# Shaping a nanobody against a VOC domain-containing protein

The target is a VOC domain-containing protein, possibly represented here by a single domain. The binding site combines helix, strand and loop residues with the end of the chain.

Target sequence: MIVTMTGVRELRLVVTADDYDEALRFYRDVLGLEQRAAFASDGGRVTILEAGRATLEITDPPHAEFIDSVEVGKRVAGHIRVAFEVTDSEGTTRRLEAAGAEVVAEPTRTPWNSLNARLRAPAGLQLTLFQELGE

Starting nanobody: QVQLQESGGGLVQPGGSLRLSCAASGFIFSLKSMSWVRQAPGEGREWVSSISHDGENIYYADSVKGRFTIARDNVKNTLYLLMDSLKSDDTAVYYCARLRYGFDAVSWGQGTQVTVSS

Predicted structure:
Amino acid sequence: MIVTMTGVRELRLVVTADDYDEALRFYRDVLGLEQRAAFASDGGRVTILEAGRATLEITDPPHAEFIDSVEVGKRVAGHIRVAFEVTDSEGTTRRLEAAGAEVVAEPTRTPWNSLNARLRAPAGLQLTLFQELGE
Amino acid sequence: QVQLQESGGGLVQPGGSLRLSCAASGFIFSLKSMSWVRQAPGEGREWVSSISHDGENIYYADSVKGRFTIARDNVKNTLYLLMDSLKSDDTAVYYCARLRYGFDAVSWGQGTQVTVSS
């Protein structure tokens, strides 16, 4: 039996928000990410939110353009996009919009039967909200 | 258990046609979107086409638009891909699939080989 050990044990996406309280309300209180910890350091603050299981998805530029054409109809993706699977893409889009997100594209059905919305959100993140559509 | 069984592949000359079929069982076929995905030797999988559960929404990759037609028969639980004007670049194993967003497949068939030779 060969035991394979990875040297990577955790992914942390660290984002800096000019308006920390706005970002925390948006991601923790409205989007609903569970708070794992909070710290203060020499005049600064950090909150760590649980974001479920995460993957790092690497795309090339043609793929990013393809996904933008499906979700938005025009090129909008920046360097990084964060995708959250949610149970209600339409409802979550409305709640996040009310909490300060700009809706770039309303929830749109994709070729793979998911309902995807594109948002610009606090902390400078571009988001995809996707809902897998089933029965 | 979910089963997807492709058939209808074969050897064809450039410009020729084939019709692929996929027999589905183990889930409620008429409630699920279905897709065709292909893989050429030494390459990654390439999405080809998708069709919604009721057939009202149909999508094609740019590389196959105007040449391929996806269809479904919800009575026979069968997915089809009609391929016209075949080119050597269409040579691949073709899979019937249920996909999630991001090409993370829910289930795959065993595949059927399509070879377009000059």

Every structure and binding outcome here is computed rather than measured. Numbering is sequential along each chain and follows no antibody scheme. Each round makes replacements in the parent, the best nanobody so far, within its binding loops, CDR1 to CDR3.

## Round 1: S35→R, R100→Y, F103→R

Problem: In CDR3, R100 forms salt bridges with target E85 and E132, and F103 rests against target H63 and W112. CDR1's S35 has no steady contact. How does this variant fare against the parent?

Solution: It is predicted to fare worse. No reliable pose emerges, so new contacts are unknown. Losing both charge pairing and aromatic packing may be responsible.

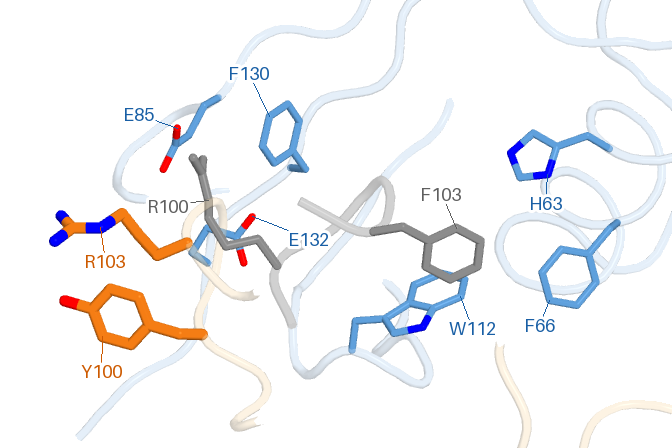
F103→R and R100→Y are overlaid on the parent's pose near target H63, E85, W112 and E132, with old side chains gray, new ones orange and target residues blue. Each close-up shows one of several predicted models, with close polar atoms joined by dashes; a bond that most other predictions lack is treated as absent in the text.

## Round 2: R100→H, Y101→L

Problem: Beside the salt-bridging R100, CDR3's Y101 hydrogen-bonds to target E71 and R81 and lies against W112, T128 and F130. Do these replacements affect binding at all?

Solution: Yes, they weaken predicted binding, and the pose is uncertain. Histidine is mostly uncharged and leucine's side chain cannot hydrogen-bond, so polar contacts probably suffer.

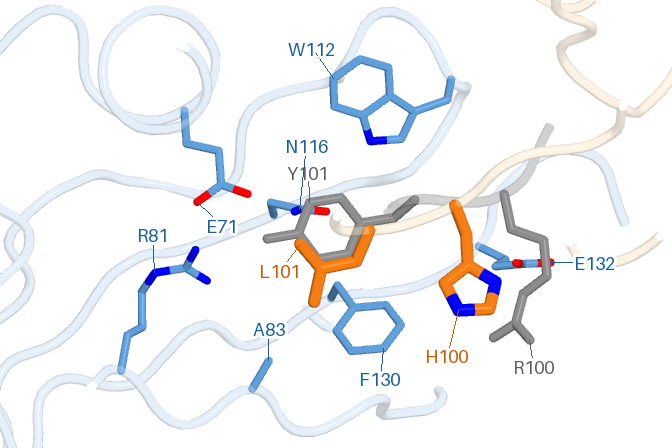
Y101→L and R100→H appear with target E71, R81, W112 and E132.

## Round 3: S33→Q, R100→Y

Problem: CDR1's S33 touches target N113, while the binder's R100 pairs with target glutamates. Say we replace both: gain, loss or no real change?

Solution: A predicted loss, without a dependable pose. Tyrosine cannot supply arginine's charge, though the longer glutamine could also contribute.

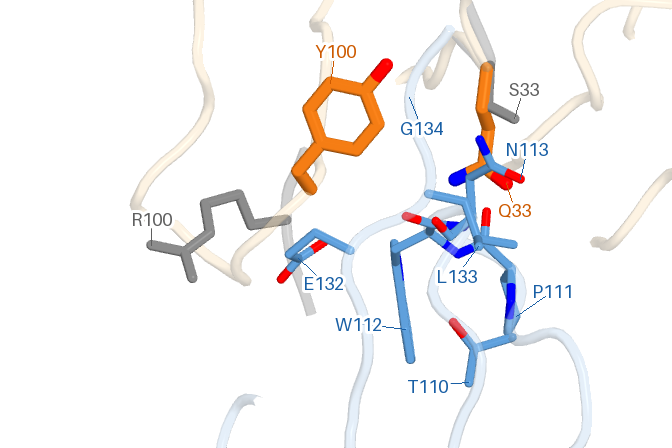
R100→Y and S33→Q are overlaid on the parent's pose near target N113 and E132.

## Round 4: L31→K, K32→F, Y101→N

Problem: In CDR1, L31 grazes target E135 and K32 lies against it. CDR3's Y101 reaches target E71 and R81. Do these replacements make a weaker binder?

Solution: Yes, a weaker one is predicted, with no settled placement. Asparagine may be too short for useful contacts at 101, but the CDR1 changes cloud that reading.

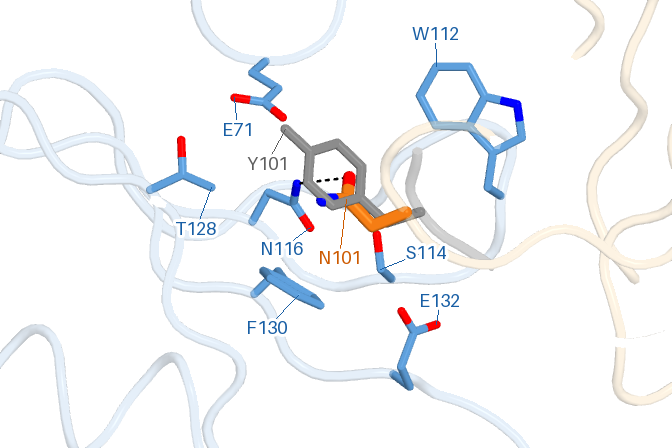
Y101→N is shown among target E71, W112, S114 and N116.

## Round 5: L31→E, H53→W, Y101→Q, D104→E

Problem: The binder's L31 brushes target E135, and its Y101 bonds to target E71 and R81. CDR2's H53 and CDR3's D104 lack steady partners. Would you keep this variant or drop it?

Solution: Keep it as the new parent, since predicted binding improves greatly. Q101 hydrogen-bonds to target W112, S114 and N116 while retaining packing against W112 and F130. The new W53 meets target R109, whereas E31 and E104 make no steady contact. The binder's L99 gains a backbone hydrogen bond to target N113, although R100 loses its bridge to target E85.

Glutamine's amide both donates and accepts hydrogen bonds, which may suit this polar patch, and tryptophan offers arginine a broad face. Neither can be credited alone.

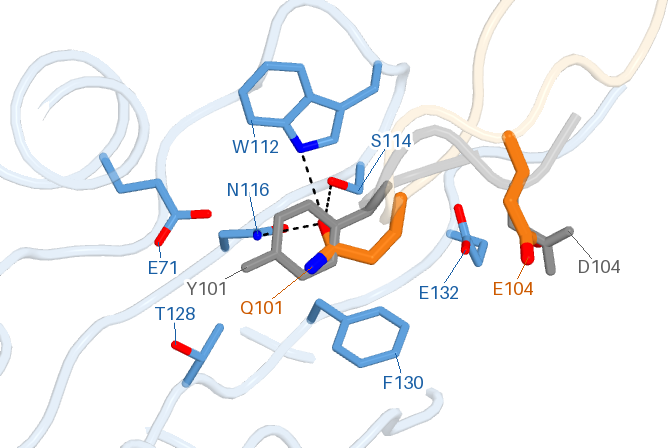
Y101→Q and D104→E appear with target W112, S114, N116 and F130.

## Round 6: S33→R, W53→Y, Y59→R, F103→Y

Problem: The parent's S33 contacts target P111 and N113, and its W53 meets target R109. CDR2's Y59 covers target F66, V70 and P111, and CDR3's F103 meets target H63, F66 and W112. How does this variant compare?

Solution: It is predicted to fare far worse, with no trustworthy pose. The arginines plausibly bring too much charge to a largely nonpolar surface.

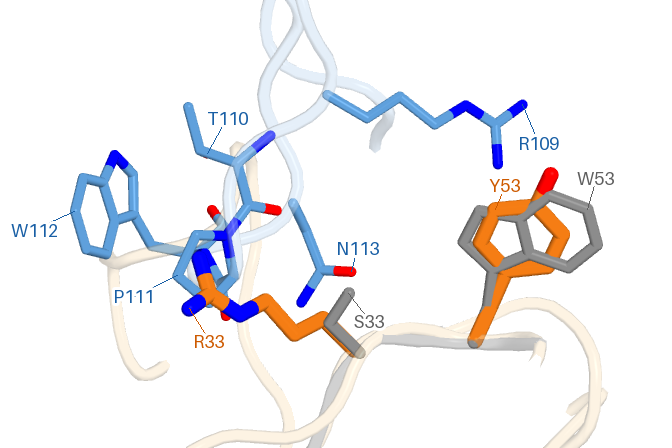
W53→Y and S33→R are overlaid on the parent's pose near target R109, P111 and N113.

## Round 7: S50→N, F103→N

Problem: CDR2's S50 skims target P111, and CDR3's F103 nestles against target H63, F66 and W112. Do asparagines here do anything to binding?

Solution: Yes, they sharply weaken it in the prediction, leaving the pose unresolved. A small polar amide is probably a poor substitute for phenylalanine among aromatic rings.

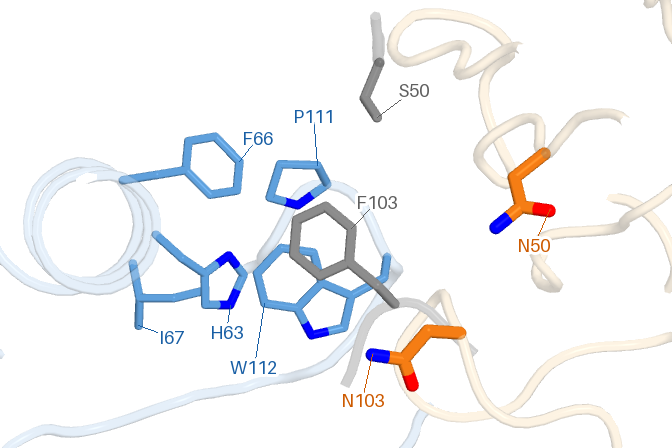
F103→N and S50→N appear with target H63, F66, P111 and W112.

## Round 8: S33→Y, Q101→Y, F103→I

Problem: The binder's S33 touches target P111 and N113, its Q101 bonds to target W112, S114 and N116, and its F103 occupies the aromatic patch. Suppose we replace all three: gain, loss or neither?

Solution: A predicted loss. Y33 lies against target R109, P111 and N113. Y101 bonds to target R81 but gives up glutamine's network, and I103 keeps only target W112. Those losses seem to outweigh the added contacts.

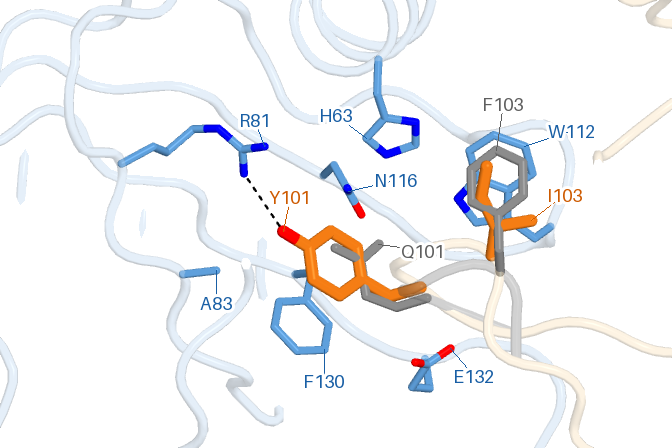
Q101→Y and F103→I appear with target R81, W112, N116 and F130.

## Round 9: S33→F, S50→P, Y59→N, F103→L

Problem: The binder's S33, S50 and Y59 border target P111, while its Y59 and F103 share target F66. Is this variant a weaker binder?

Solution: Yes, much weaker by prediction, with no clear pose. Removing the rings at 59 and 103 probably thins the packing, and proline may distort CDR2.

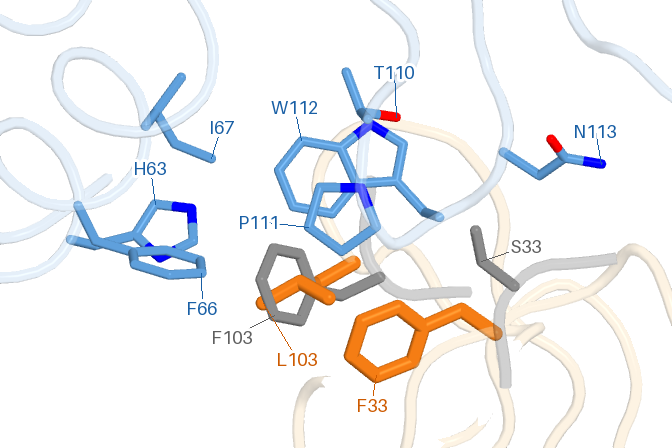
F103→L and S33→F appear with target F66, P111, W112 and N113.

## Round 10: S33→D, S35→K, Y59→N, L99→W

Problem: The binder's S33 and Y59 contact target P111, which its S35 only grazes. CDR3's L99 touches target W112 and bonds through its backbone to N113. Keep this variant or drop it?

Solution: Drop it, as predicted binding suffers badly. The pose is unreliable, but new charges and a bulky tryptophan may fit poorly against this target loop.

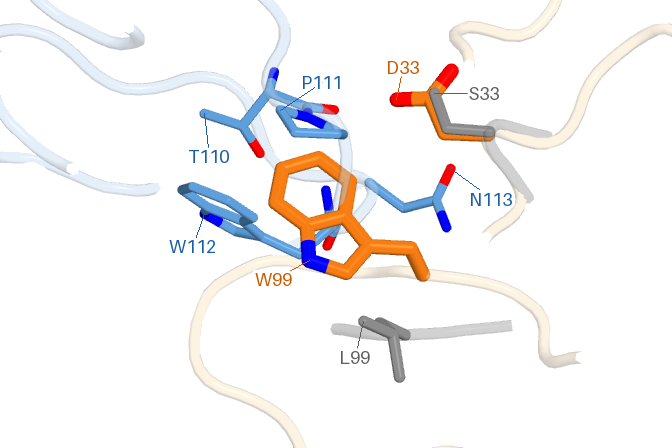
S33→D and L99→W are overlaid on the parent's pose near target P111, W112 and N113.

## Round 11: S50→F, R100→V, F103→R

Problem: The binder's S50 brushes target P111, its R100 pairs with target E132, and its F103 sits among target rings. How does this combination fare?

Solution: Far worse, the prediction says, and no firm pose results. Valine cannot form a salt bridge, and arginine probably suits the aromatic patch poorly.

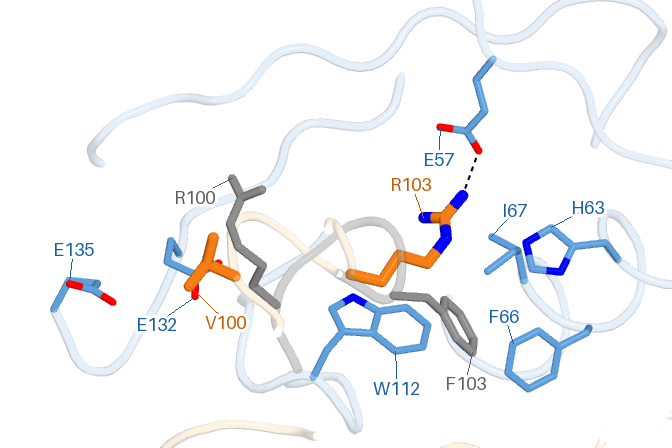
F103→R and R100→V appear with target H63, F66, W112 and E132.

## Round 12: L99→F, G102→W, F103→W

Problem: CDR3's L99 and F103 press against target W112, which the binder's G102 touches lightly. Does enlarging all three change binding?

Solution: Yes, predicted binding falls steeply. Without a credible pose, crowding around target W112 is only a likely explanation, as is the loss of glycine's flexibility.

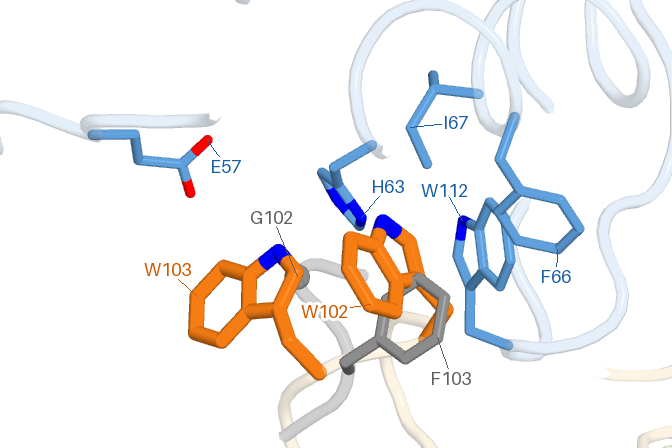
F103→W and G102→W are overlaid on the parent's pose near target H63, F66 and W112.

## Round 13: W53→Y, I58→M, Q101→Y, G102→S

Problem: In CDR2, W53 meets target R109 and I58 has no steady partner. In CDR3, Q101 bonds to target W112, S114 and N116, and G102 skims W112. Say we make these replacements: gain, loss or no change?

Solution: A predicted loss. Y53 still meets target R109, M58 stays unengaged, and S102 hydrogen-bonds to target E57. Y101 bonds to target E71 and R81 instead of S114 and N116. As in round 8, this suggests glutamine fits better, without isolating its effect.

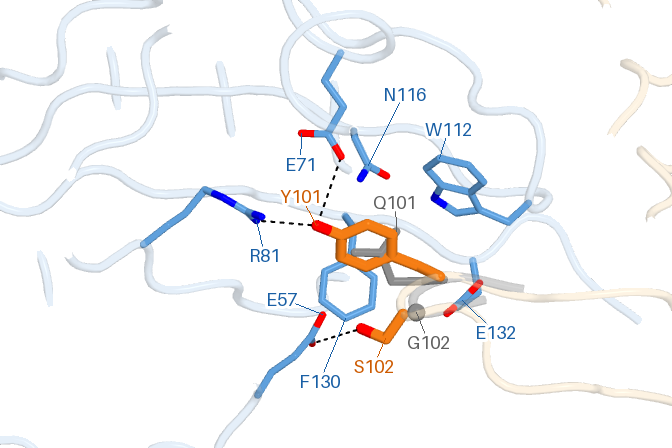
Q101→Y and G102→S appear with target E57, E71, R81 and W112.

## Round 14: K32→F, I58→T, V106→I

Problem: CDR1's K32 hydrogen-bonds to the backbone of target G134 and lies against E135. CDR2's I58 and CDR3's V106 make no steady contact. Do these replacements weaken the binder?

Solution: No, it is predicted to be stronger and becomes the parent. F32 rests on target G134 and E135, and the pose shifts. The binder's E31 now touches target G134 and hydrogen-bonds with N113 and E135's backbone. Meanwhile, its S33 leaves target P111 and N113, and framework W47 leaves target F66.

A better fit along the target's tail may explain the gain. K32→F also appears in round 4's loss, so the accompanying residues likely matter.

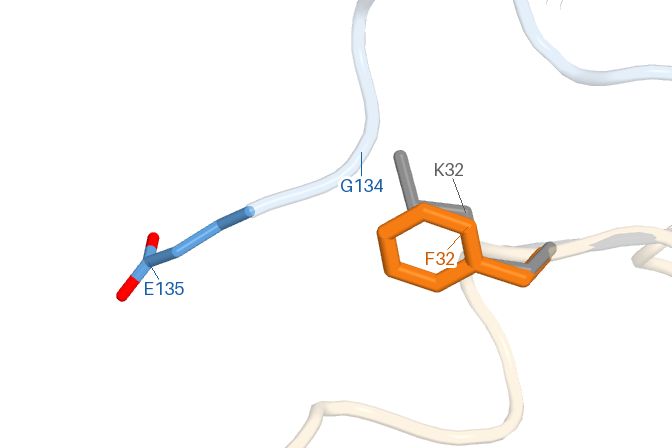
K32→F appears beside target G134 and E135, with the earlier binder overlaid on the variant's pose.

## Round 15: I28→T, S33→A

Problem: In CDR1, I28 just reaches target E135, and S33 now lies against target W112. Would you keep these replacements?

Solution: Keep them, since predicted binding improves, making this the parent. T28 forms a backbone-to-backbone hydrogen bond with target E135, and A33 retains the contact with target W112. Alanine's methyl may suit that ring better than a hydroxyl does, while threonine may help indirectly by positioning the backbone.

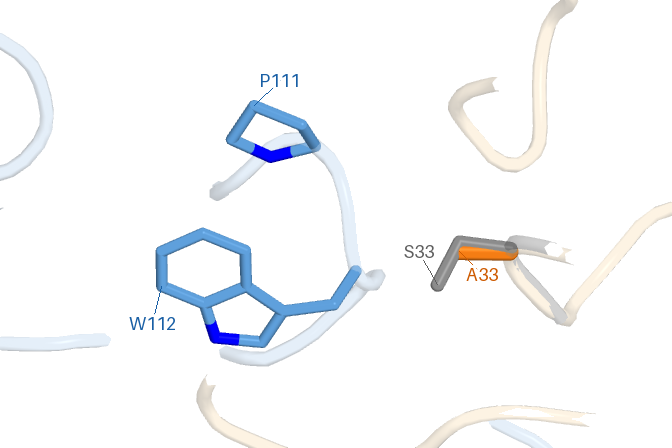
S33→A appears beside target P111 and W112.

## Round 16: W53→D, R100→W

Problem: The binder's W53 now spans target R109, P111 and N113 and hydrogen-bonds to the backbones of T110 and P111. Its R100 bridges target E85 and E132, despite the like charge of target R53 nearby. How does this variant fare?

Solution: It is predicted to fare far worse, with no convincing pose. Aspartate could in principle pair with target R109, but that probably cannot repay the lost ring surface and salt bridges.

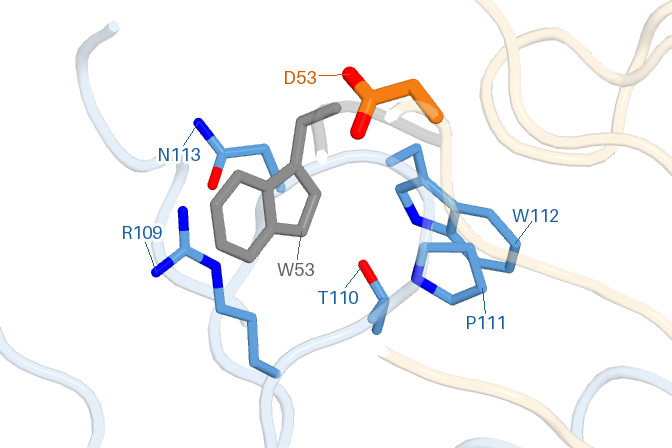
W53→D appears with target R109, T110, P111 and N113.

## Round 17: E31→K, F32→R, W53→Y, N57→D

Problem: CDR1's E31 and F32 hold target G134 and E135. In CDR2, W53 covers target R109, P111 and N113, and N57 grazes P111. Do these replacements alter binding?

Solution: Yes, they greatly weaken predicted binding. D57 gains a salt bridge to target R109, but Y53 only brushes that arginine, and K31 and R32 make glancing contacts around target G134. Packing elsewhere rearranges. The new charge pair apparently cannot replace a close fit.

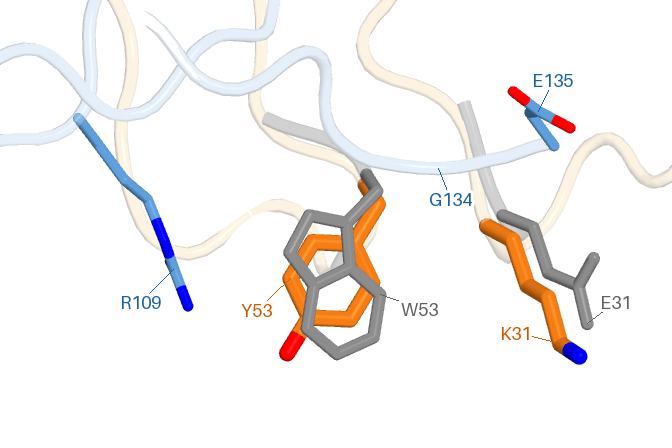
W53→Y and E31→K appear near target R109, G134 and E135, with the earlier binder overlaid on the variant's pose.

## What this target wants

The best design comes from round 15 and is predicted to bind far better than the start, with a confidently modelled interface. It carries I28→T, L31→E, K32→F, S33→A, H53→W, I58→T, Y101→Q, D104→E and V106→I.

Final nanobody: QVQLQESGGGLVQPGGSLRLSCAASGFTFSEFAMSWVRQAPGEGREWVSSISWDGENTYYADSVKGRFTIARDNVKNTLYLLMDSLKSDDTAVYYCARLRQGFEAISWGQGTQVTVSS

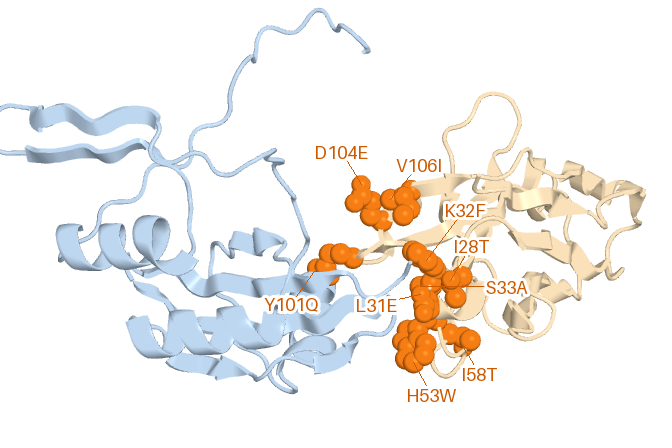
The final complex shows the target in pale blue and the binder in pale orange, with side chains that differ from the start as orange spheres.

The predictions favor a binder that surrounds the target's P111–N113 loop. In CDR3, that means arginine at 100 for target E85 and E132, glutamine at 101 to hydrogen-bond with target W112, S114 and N116, and phenylalanine at 103 against target F66 and W112. In CDR2, they favor a broad tryptophan at 53 across target R109 and P111, and tyrosine at 59 beside target F66. In CDR1, T28, E31 and F32 follow the target's tail through backbone-mediated hydrogen bonds and packing, while a small A33 fits against target W112.

They disfavor variants that remove the charge at 100, replace the rings at 53, 59 or 103, or add bulk at 33, 99 or 102. Positive charges at 31 and 32 bring no evident benefit, even beside an acidic tail. Because every round combines replacements, each preference remains an inference.